Designing a nanobody against a Bosea lathyri nuclease homologue

The target was a nuclease homologue from Bosea lathyri, possibly a single domain of it.

Target: MVRLDGVEGPGASDVCLDETGAKWACGLQARAALHNLLAGSTLYCKPRQSLGPDQYTSRCVLGSVGGSNWTDRDLAFLLVELGWARPTGTMIERLAPYARAAQQGKLGLWRGDWSIAPPARVN

Starting nanobody, numbered sequentially rather than by an antibody scheme: EVKLVESGGGLVQPGGSLRLSCAASGSTSIKGRMGWYRQTPGKQRDLVADIPFSSIARYGDSVKGRFTISRDNTKNTVYLQMNSLKPEDTAVYYCYGLDTDGNGYWGQGTQVTVSS

Predicted complex (target, then binder):
């Protein structure tokens, strides 16, 4: 129900194309990366804007493993730096250096230049 | 199977300098942030400096201007140049690295002692 403010990423069922045009389950891998980032950490979120009942954008920071270290950092920044999210709206300018770094390193979805295939209709 | 190995710690006088190194072995997938945290006994680890794969470094307020972090991605190594050291900088310094799958890795730590 909590959406990170100022970033967008693949949905859990999204499929992407890699650098060779081959399909890969980028949505599941992004979800797994998020799970690993949260493992052993406390997530602290502060609501920013309501989008409706039980829906709002938030700024979330990770608590430290063993203290108040880098994991007090904004989750959106971490996801952008790893290529699992990219900036939107008012956060584009602030996140641009981190998104550019992920893009240059071909991290996450940038391995295929952020190519998300349309959802397939199974039936 | 990823291992982070710190080196360069030791004893220095106030005003002195040290250079820490941290090399990641056994993996080329450490492409997230790498950096340094420090811890004194009974306290939690605090950010000293970190740097993403190819972007702008971040520093803790107490070390800004005195410490410089740099990174050699071809060697999977991060460096911390520590100048104008103070007794308050005495701590165990831990290397940290994040892979693209969101896994975090810690080194075993290296002691830095600044004492007159």
């Amino acid at each position: 129900m909590v959406r990170l403010d100022g970033v967008e990423g693949p949905g859990a069922s999204d499929v992407c194309l890699d650098e060779t045009g081959a399909k890969w389950a980028c949505g599941l891998q992004a979800r797994a990366a998020l799970h690993n980032l949260l493992a052993g950490s406390t997530l602290y979120c502060k609501p920013r804007q309501s989008l409706g009942p039980d829906q709002y954008t938030s700024r979330c920071v990770l608590g430290s493993v063993g203290g108040s270290n880098w994991t007090d950092r904004d989750l959106a920044f971490l996801l952008v730096e790893l290529g699992w999210a990219r900036p939107t709206g008012t956060m584009i300018e602030r996140l641009a250096p981190y998104a550019r770094a992920a893009q240059q390193g071909k991290l996450g979805l940038w391995r295929g230049d952020w190519s998300i295939a349309p959802p397939a209709r199974v039936n | 199977e990823v291992k982070l190995v710190e080196s360069g710690g030791g004893l220095v006088q106030p005003g002195g300098s040290l250079r820490l190194s941290c090399a990641a072995s056994g993996s080329t997938s450490i492409k997230g942030r790498m950096g340094w945290y420090r811890q004194t006994p009974g306290k939690q680890r605090d950010l000293v400096a970190d740097i993403p794969f190819s972007s702008i470094a971040r520093y803790g307020d107490s070390v800004k201007g005195r410490f410089t972090i740099s990174r050699d991605n071809t060697k999977n190594t991060v460096y911390l140049q520590m100048n104008s050291l103070k007794p308050e900088d005495t701590a165990v310094y831990y290397c940290y690295g994040l892979d693209t799958d969101g896994n975090g890795y810690w080194g075993q730590g290296t002691q830095v002692t600044v004492s007159s």

All structures and binding outcomes described here were predicted by computer, and none was measured.

The first mutant combined D101S and G102D in the binder's CDR3, where the backbones of Asp101 and Gly102 hydrogen-bonded to target Asn36 and Leu37, respectively. Predicted binding was greatly reduced, and no reliable pose emerged. Backbone bonds require close approach, which a side chain at 102 may have obstructed.

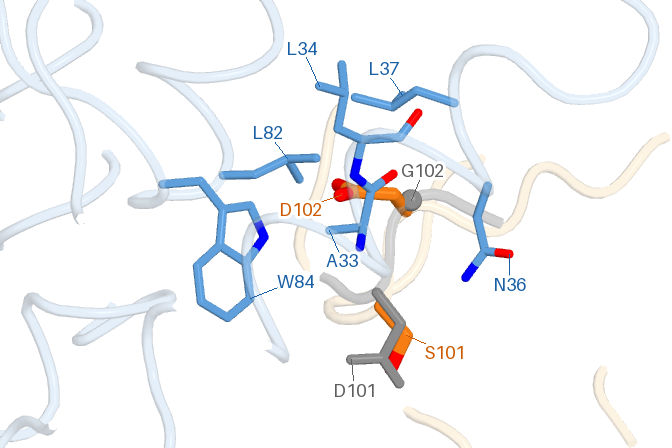
D101S and G102D overlaid on the earlier pose near target Asn36 and Leu37, with old side chains gray, new ones orange and target residues blue. Only one of the repeated predictions is pictured each time, with dashes for its possible hydrogen bonds; the text counts only contacts that most of the models share.

K31V, R33F and G102Y came next. In CDR1, Lys31 lay against target Leu107 and Arg33 formed a salt bridge with target Glu81, while Gly102 bonded to target Leu37. The combination was predicted to be very harmful. Its placement was uncertain, but phenylalanine could not have kept the salt bridge.

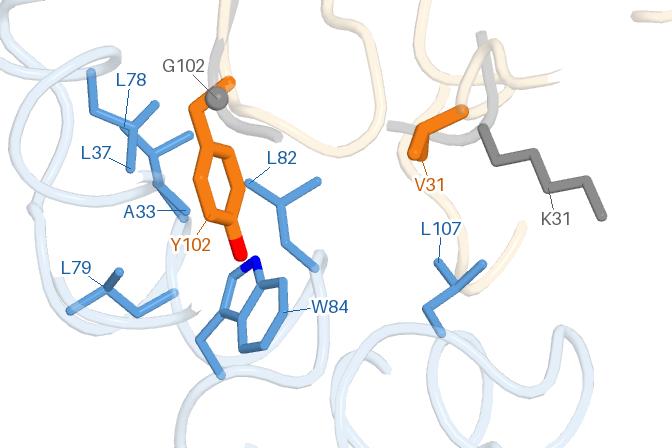
G102Y and K31V overlaid on the earlier pose near target Leu37 and Leu107.

D99N and G104Y altered CDR3, where Asp99 grazed target Leu82 and Gly104 made no lasting contact. Predicted binding improved, and this mutant became the working design. Asn99 remained peripheral, while Tyr104 packed against target Val65. Binder Tyr96 gained a hydrogen bond to target Arg73, binder Gln44 traded target Gly67 for Asn69, and binder Asn103 lost its hydrogen bond to target Asn36. Added hydrophobic contact or removal of a charge near leucine could explain the gain.

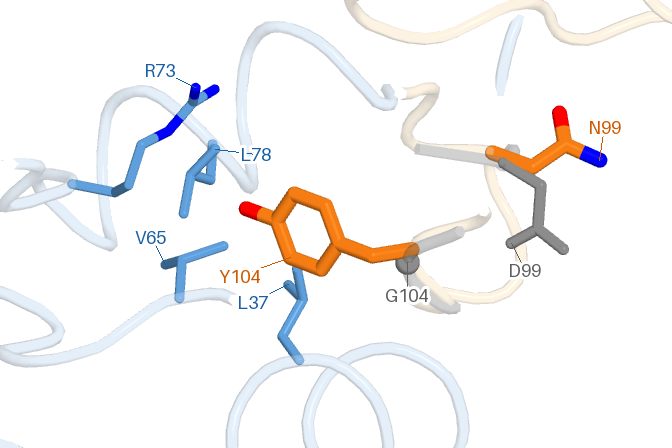
G104Y and D99N with target Leu37, Val65, Arg73 and Leu78.

P52D, L98M and D101S were then made together. Pro52 in CDR2 skimmed target Glu81, Leu98 nestled against target Leu37 and Leu82, and Asp101 bonded to target Asn36. Predicted binding fell sharply, leaving no dependable pose. An aspartate beside target Glu81 may have been repelled.

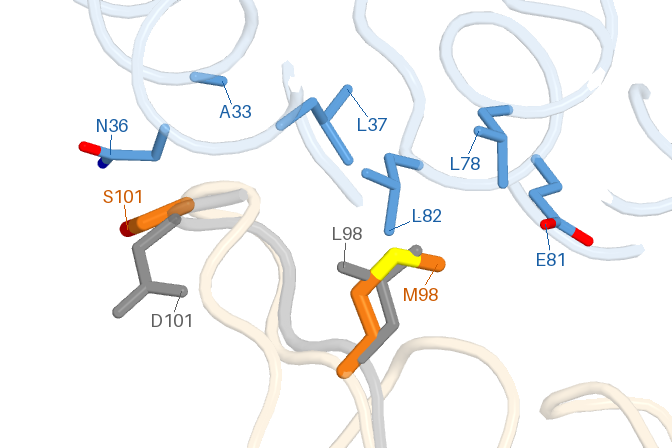
L98M and D101S near target Asn36, Leu37 and Leu82.

R33P and G102I replaced the binder's partners for target Glu81 and Leu37. Both changes together were predicted to be very harmful, and the complex could not be modelled confidently. Proline removes the charge and constrains the backbone, while isoleucine lacks glycine's flexibility.

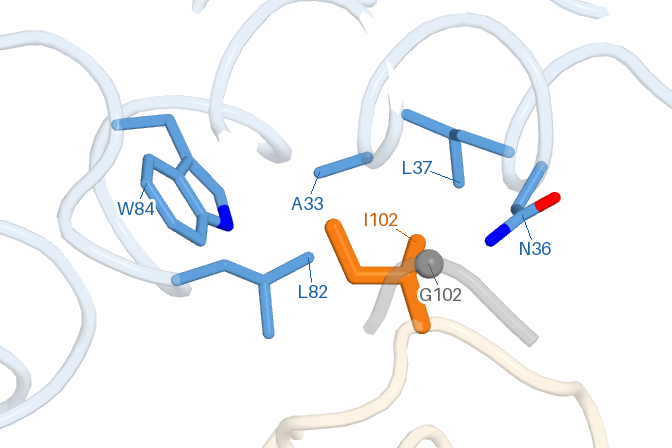
G102I near target Asn36, Leu37 and Trp84.

In the Y96F and N99F mutant, the original Tyr96 had hydrogen-bonded to target Arg73, and Asn99 had brushed target Leu82. Predicted binding was much reduced, with no trustworthy pose. Either the missing hydroxyl at 96 or the bulk at 99 might have been responsible.

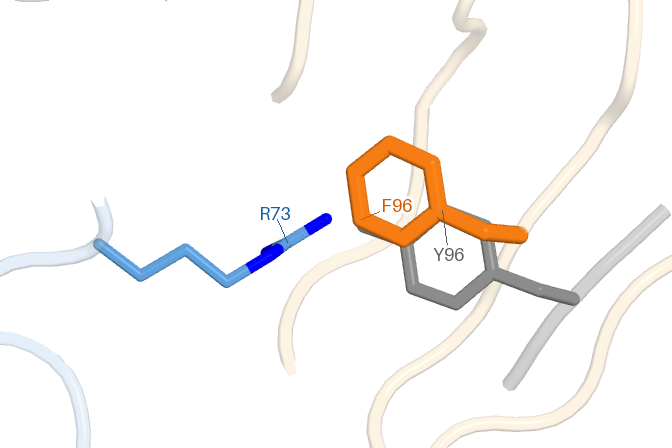
Y96F with target Arg73.

R33N, N99I and G102M altered the salt bridge to target Glu81, the light contact with target Leu82 and the residue bonded to target Leu37. The set was predicted to be strongly harmful. No convincing pose remained, perhaps because asparagine is neutral and methionine needs more room than glycine.

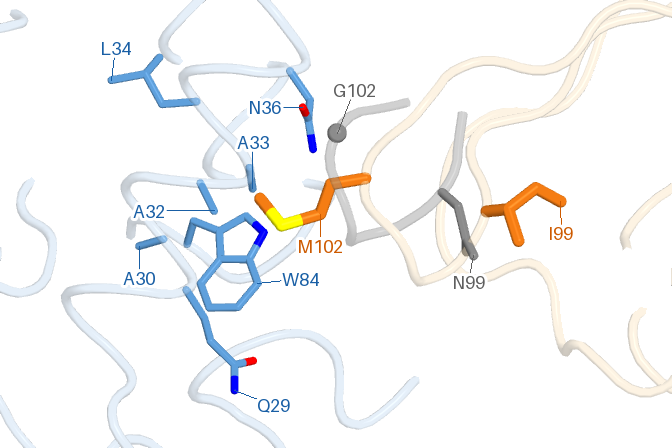
G102M and N99I overlaid on the earlier pose near target Ala33, Asn36 and Trp84.

S54Y was paired with G102I. Ser54 in CDR2 had hydrogen-bonded to target Gln104, and Gly102 to target Leu37. Predicted binding dropped steeply, and the pose was uncertain. Arg33 was retained here, so crowding at 102 was a plausible cause, although Tyr54 could have contributed.

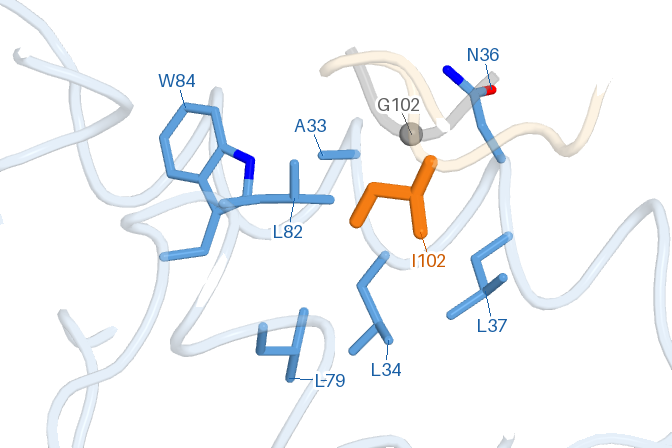
G102I near target Leu34, Leu37 and Leu82.

D101R and G102R put arginines at the positions whose backbones met target Asn36 and Leu37. A large reduction in binding was predicted, without a credible pose. Long, charged side chains may have kept the loop away from this helix.

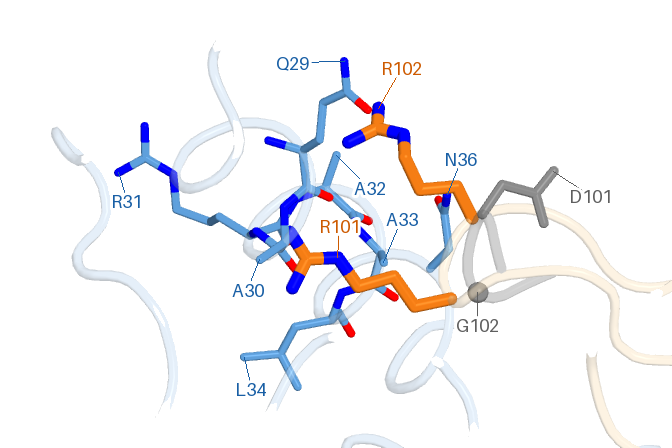
D101R and G102R overlaid on the earlier pose near target Ala32, Ala33 and Asn36.

R33K, D101L and G102D changed the partners of target Glu81, Asn36 and Leu37. Predicted binding was severely reduced, and no pose was reliable. Lysine preserved the positive charge, which suggested that CDR3 was at fault or that charge alone was insufficient at 33.

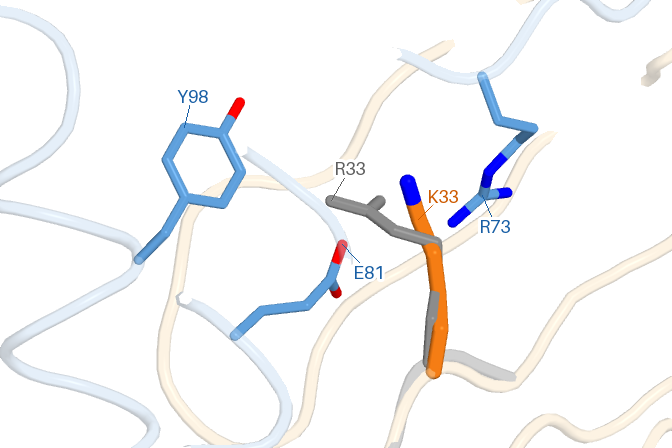
R33K overlaid on the earlier pose near target Arg73, Glu81 and Tyr98.

R33Y, F53L and Y96L touched all three CDRs. Arg33 had paired with target Glu81, Phe53 had rested on target Gly105, and Tyr96 had bonded to target Arg73. This mutant was predicted to be very harmful to binding and could not be placed with confidence. Losing polar partners for charged target residues was a possible cause.

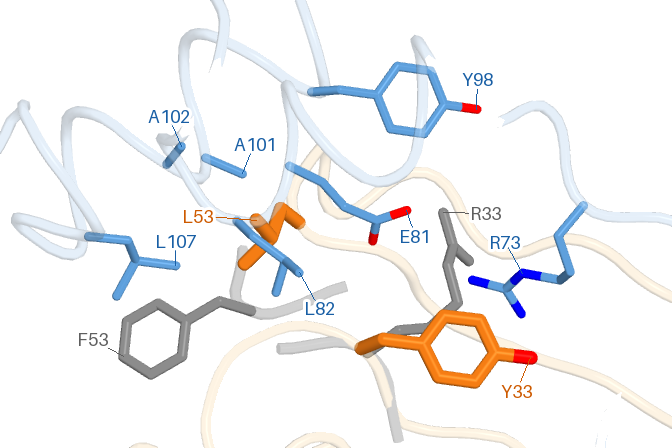
R33Y and F53L overlaid on the earlier pose near target Glu81, Ala101 and Leu107.

R58E, L98Y and N103T followed. Arg58 in CDR2 sat near the like-charged target Arg73, Leu98 contacted target Leu37 and Leu82, and Asn103 lay against target Asn36. Predicted binding was reduced. Glu58 hydrogen-bonded to target Tyr98, binder Tyr98 exchanged target Leu82 for Leu78, and Thr103 scarcely reached target Asn36. Binder Ser54 also lost its bond to target Gln104. These losses apparently outweighed any relief of charge repulsion.

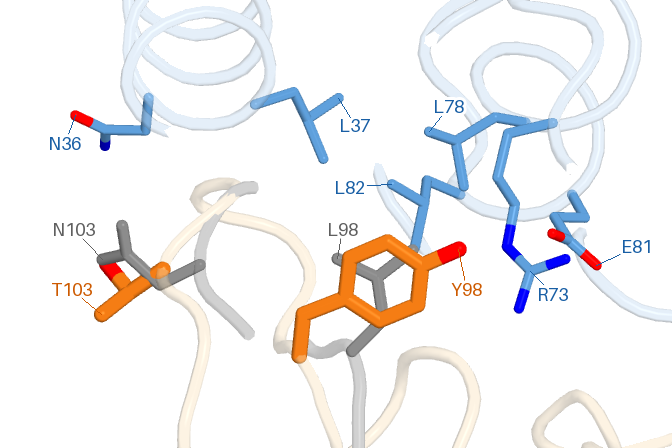
L98Y and N103T with target Asn36, Leu37, Leu78 and Leu82.

The next mutant carried K31F, T100V and G102Y. Lys31 and Thr100 both touched target Leu107, and the backbones of Thr100 and Gly102 bonded to target Trp84 and Leu37. Predicted binding was greatly reduced, with no well-defined pose. Every replacement of Gly102 had now accompanied such a loss, though none was tested alone.

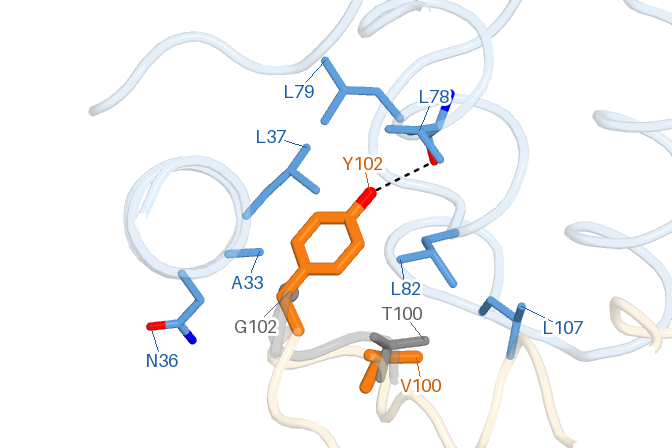
G102Y and T100V near target Leu37, Leu82 and Leu107.

G32T and D50S replaced a CDR1 glycine that grazed target Leu82 and a CDR2 aspartate that formed a salt bridge with target Arg73. Predicted binding was essentially unchanged, so the working design was kept. In a shifted pose, Thr32 packed against target Leu82 and Leu107, while binder Ser50, Tyr37 and Arg33 all engaged target Asp72. The new contacts seemed to balance those lost.

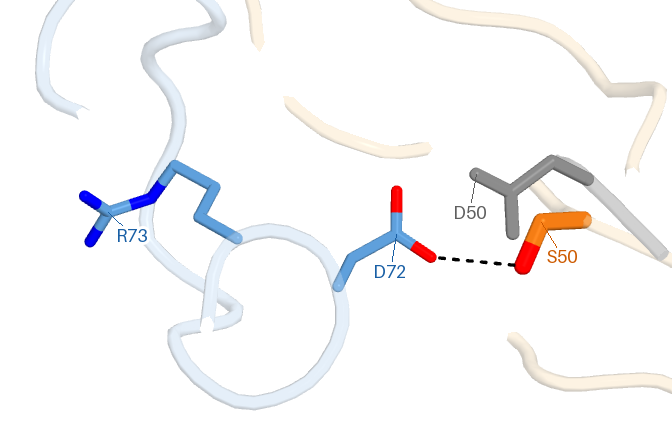
D50S with target Asp72 and Arg73.

P52R and T100V were tried next. Pro52 only skimmed target Glu81, whereas Thr100 bonded through its backbone to target Trp84 and touched target Leu107. The pair was predicted to be helpful and joined the working design. Arg52 formed a salt bridge with target Glu81 and packed against target Tyr98. Val100 kept the backbone bond and packed against target Leu82 and Trp84. As the pose shifted, binder Ser54 and Ile56 reached target Ala101, Arg58 paired with target Asp72, and Asp50 lost target Arg73. Positive charge probably suited the acidic patch, and valine the hydrophobic one. The earlier loss involving T100V therefore likely came from its companion changes.

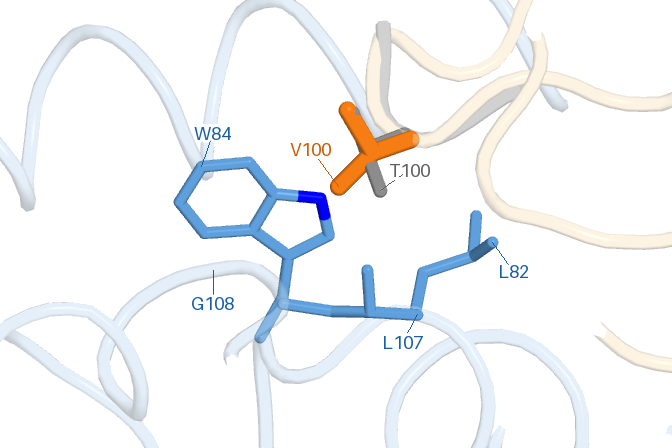
T100V with target Leu82, Trp84, Leu107 and Gly108.

F53G, S54L and R58K altered CDR2 residues that contacted target Gly105, Ala101 and Asp72, respectively. Predicted binding improved, and these changes were also carried forward. Gly53 made little contact, Leu54 packed against target Gln104 with a backbone hydrogen bond, and Lys58 kept the salt bridge. Binder Arg52 now also paired with target Asp72, and Val100 moved from target Leu82 to Leu107. Removing the ring at 53 may have let the loop settle against the helix, but no change was isolated.

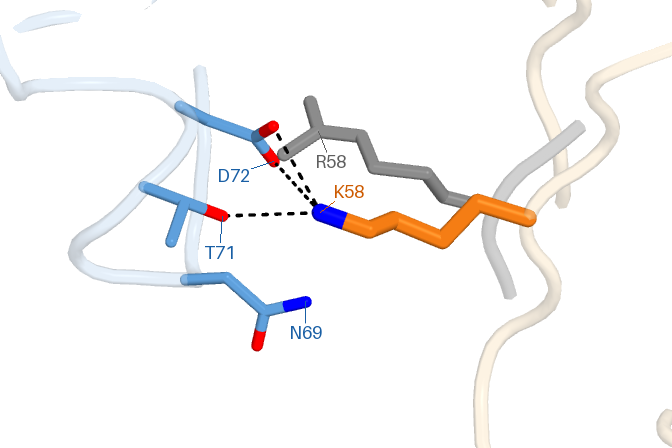
R58K with target Asn69, Thr71 and Asp72.

R33Y and R52S replaced the arginines paired with target Glu81, of which Arg52 also bridged to target Asp72. Predicted binding was greatly reduced. The pose shifted, and Tyr33 hydrogen-bonded to target Arg73 and Glu81 and packed against target Leu78. Ser52 hardly reached target Glu81, and Leu54 lost its bond to target Gln104. Neutral contacts apparently could not replace the salt bridges.

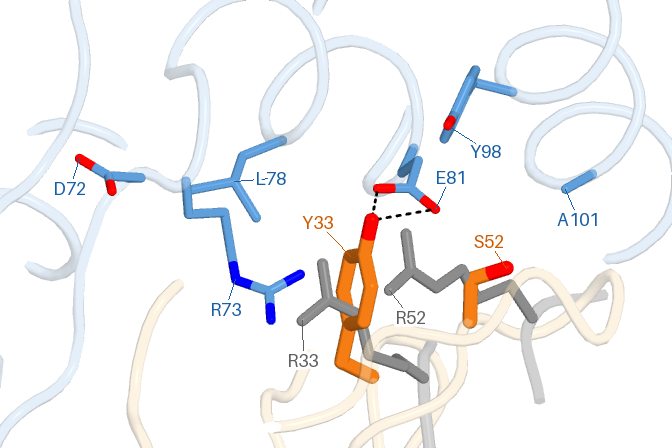
R33Y and R52S with target Asp72, Arg73, Leu78 and Glu81.

The best design thus carried P52R, F53G, S54L, R58K, D99N, T100V and G104Y. Its predicted binding was far better than that of the starting nanobody, although its modelled interface was only moderately certain.

Final nanobody: EVKLVESGGGLVQPGGSLRLSCAASGSTSIKGRMGWYRQTPGKQRDLVADIRGLSIAKYGDSVKGRFTISRDNTKNTVYLQMNSLKPEDTAVYYCYGLNVDGNYYWGQGTQVTVSS

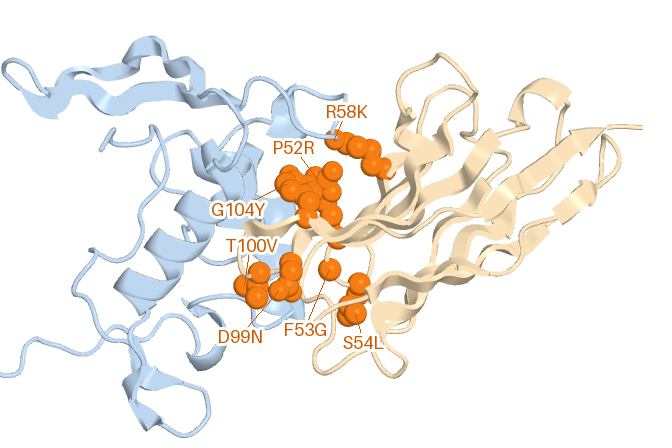
The final complex, with the target pale blue, the binder pale orange and changed side chains as orange spheres.

The predictions favored positive side chains facing target Glu81 and Asp72, supplied by binder Arg33, Arg52 and Lys58. They also favored aliphatic residues, with binder Leu98 against target Leu82, Val100 against target Trp84 and Leu107, and Leu54 and Ile56 against target Gln104 and Ala101. Binder Asp101, Gly102 and Asn103 held CDR3 against target Asn36 and Leu37, largely through backbone hydrogen bonds. With the caution that every change was made in combination, the predictions argued against any side chain at 102, replacing Asp101 or Tyr96, disturbing the packing of Leu98, and removing positive charge near target Glu81.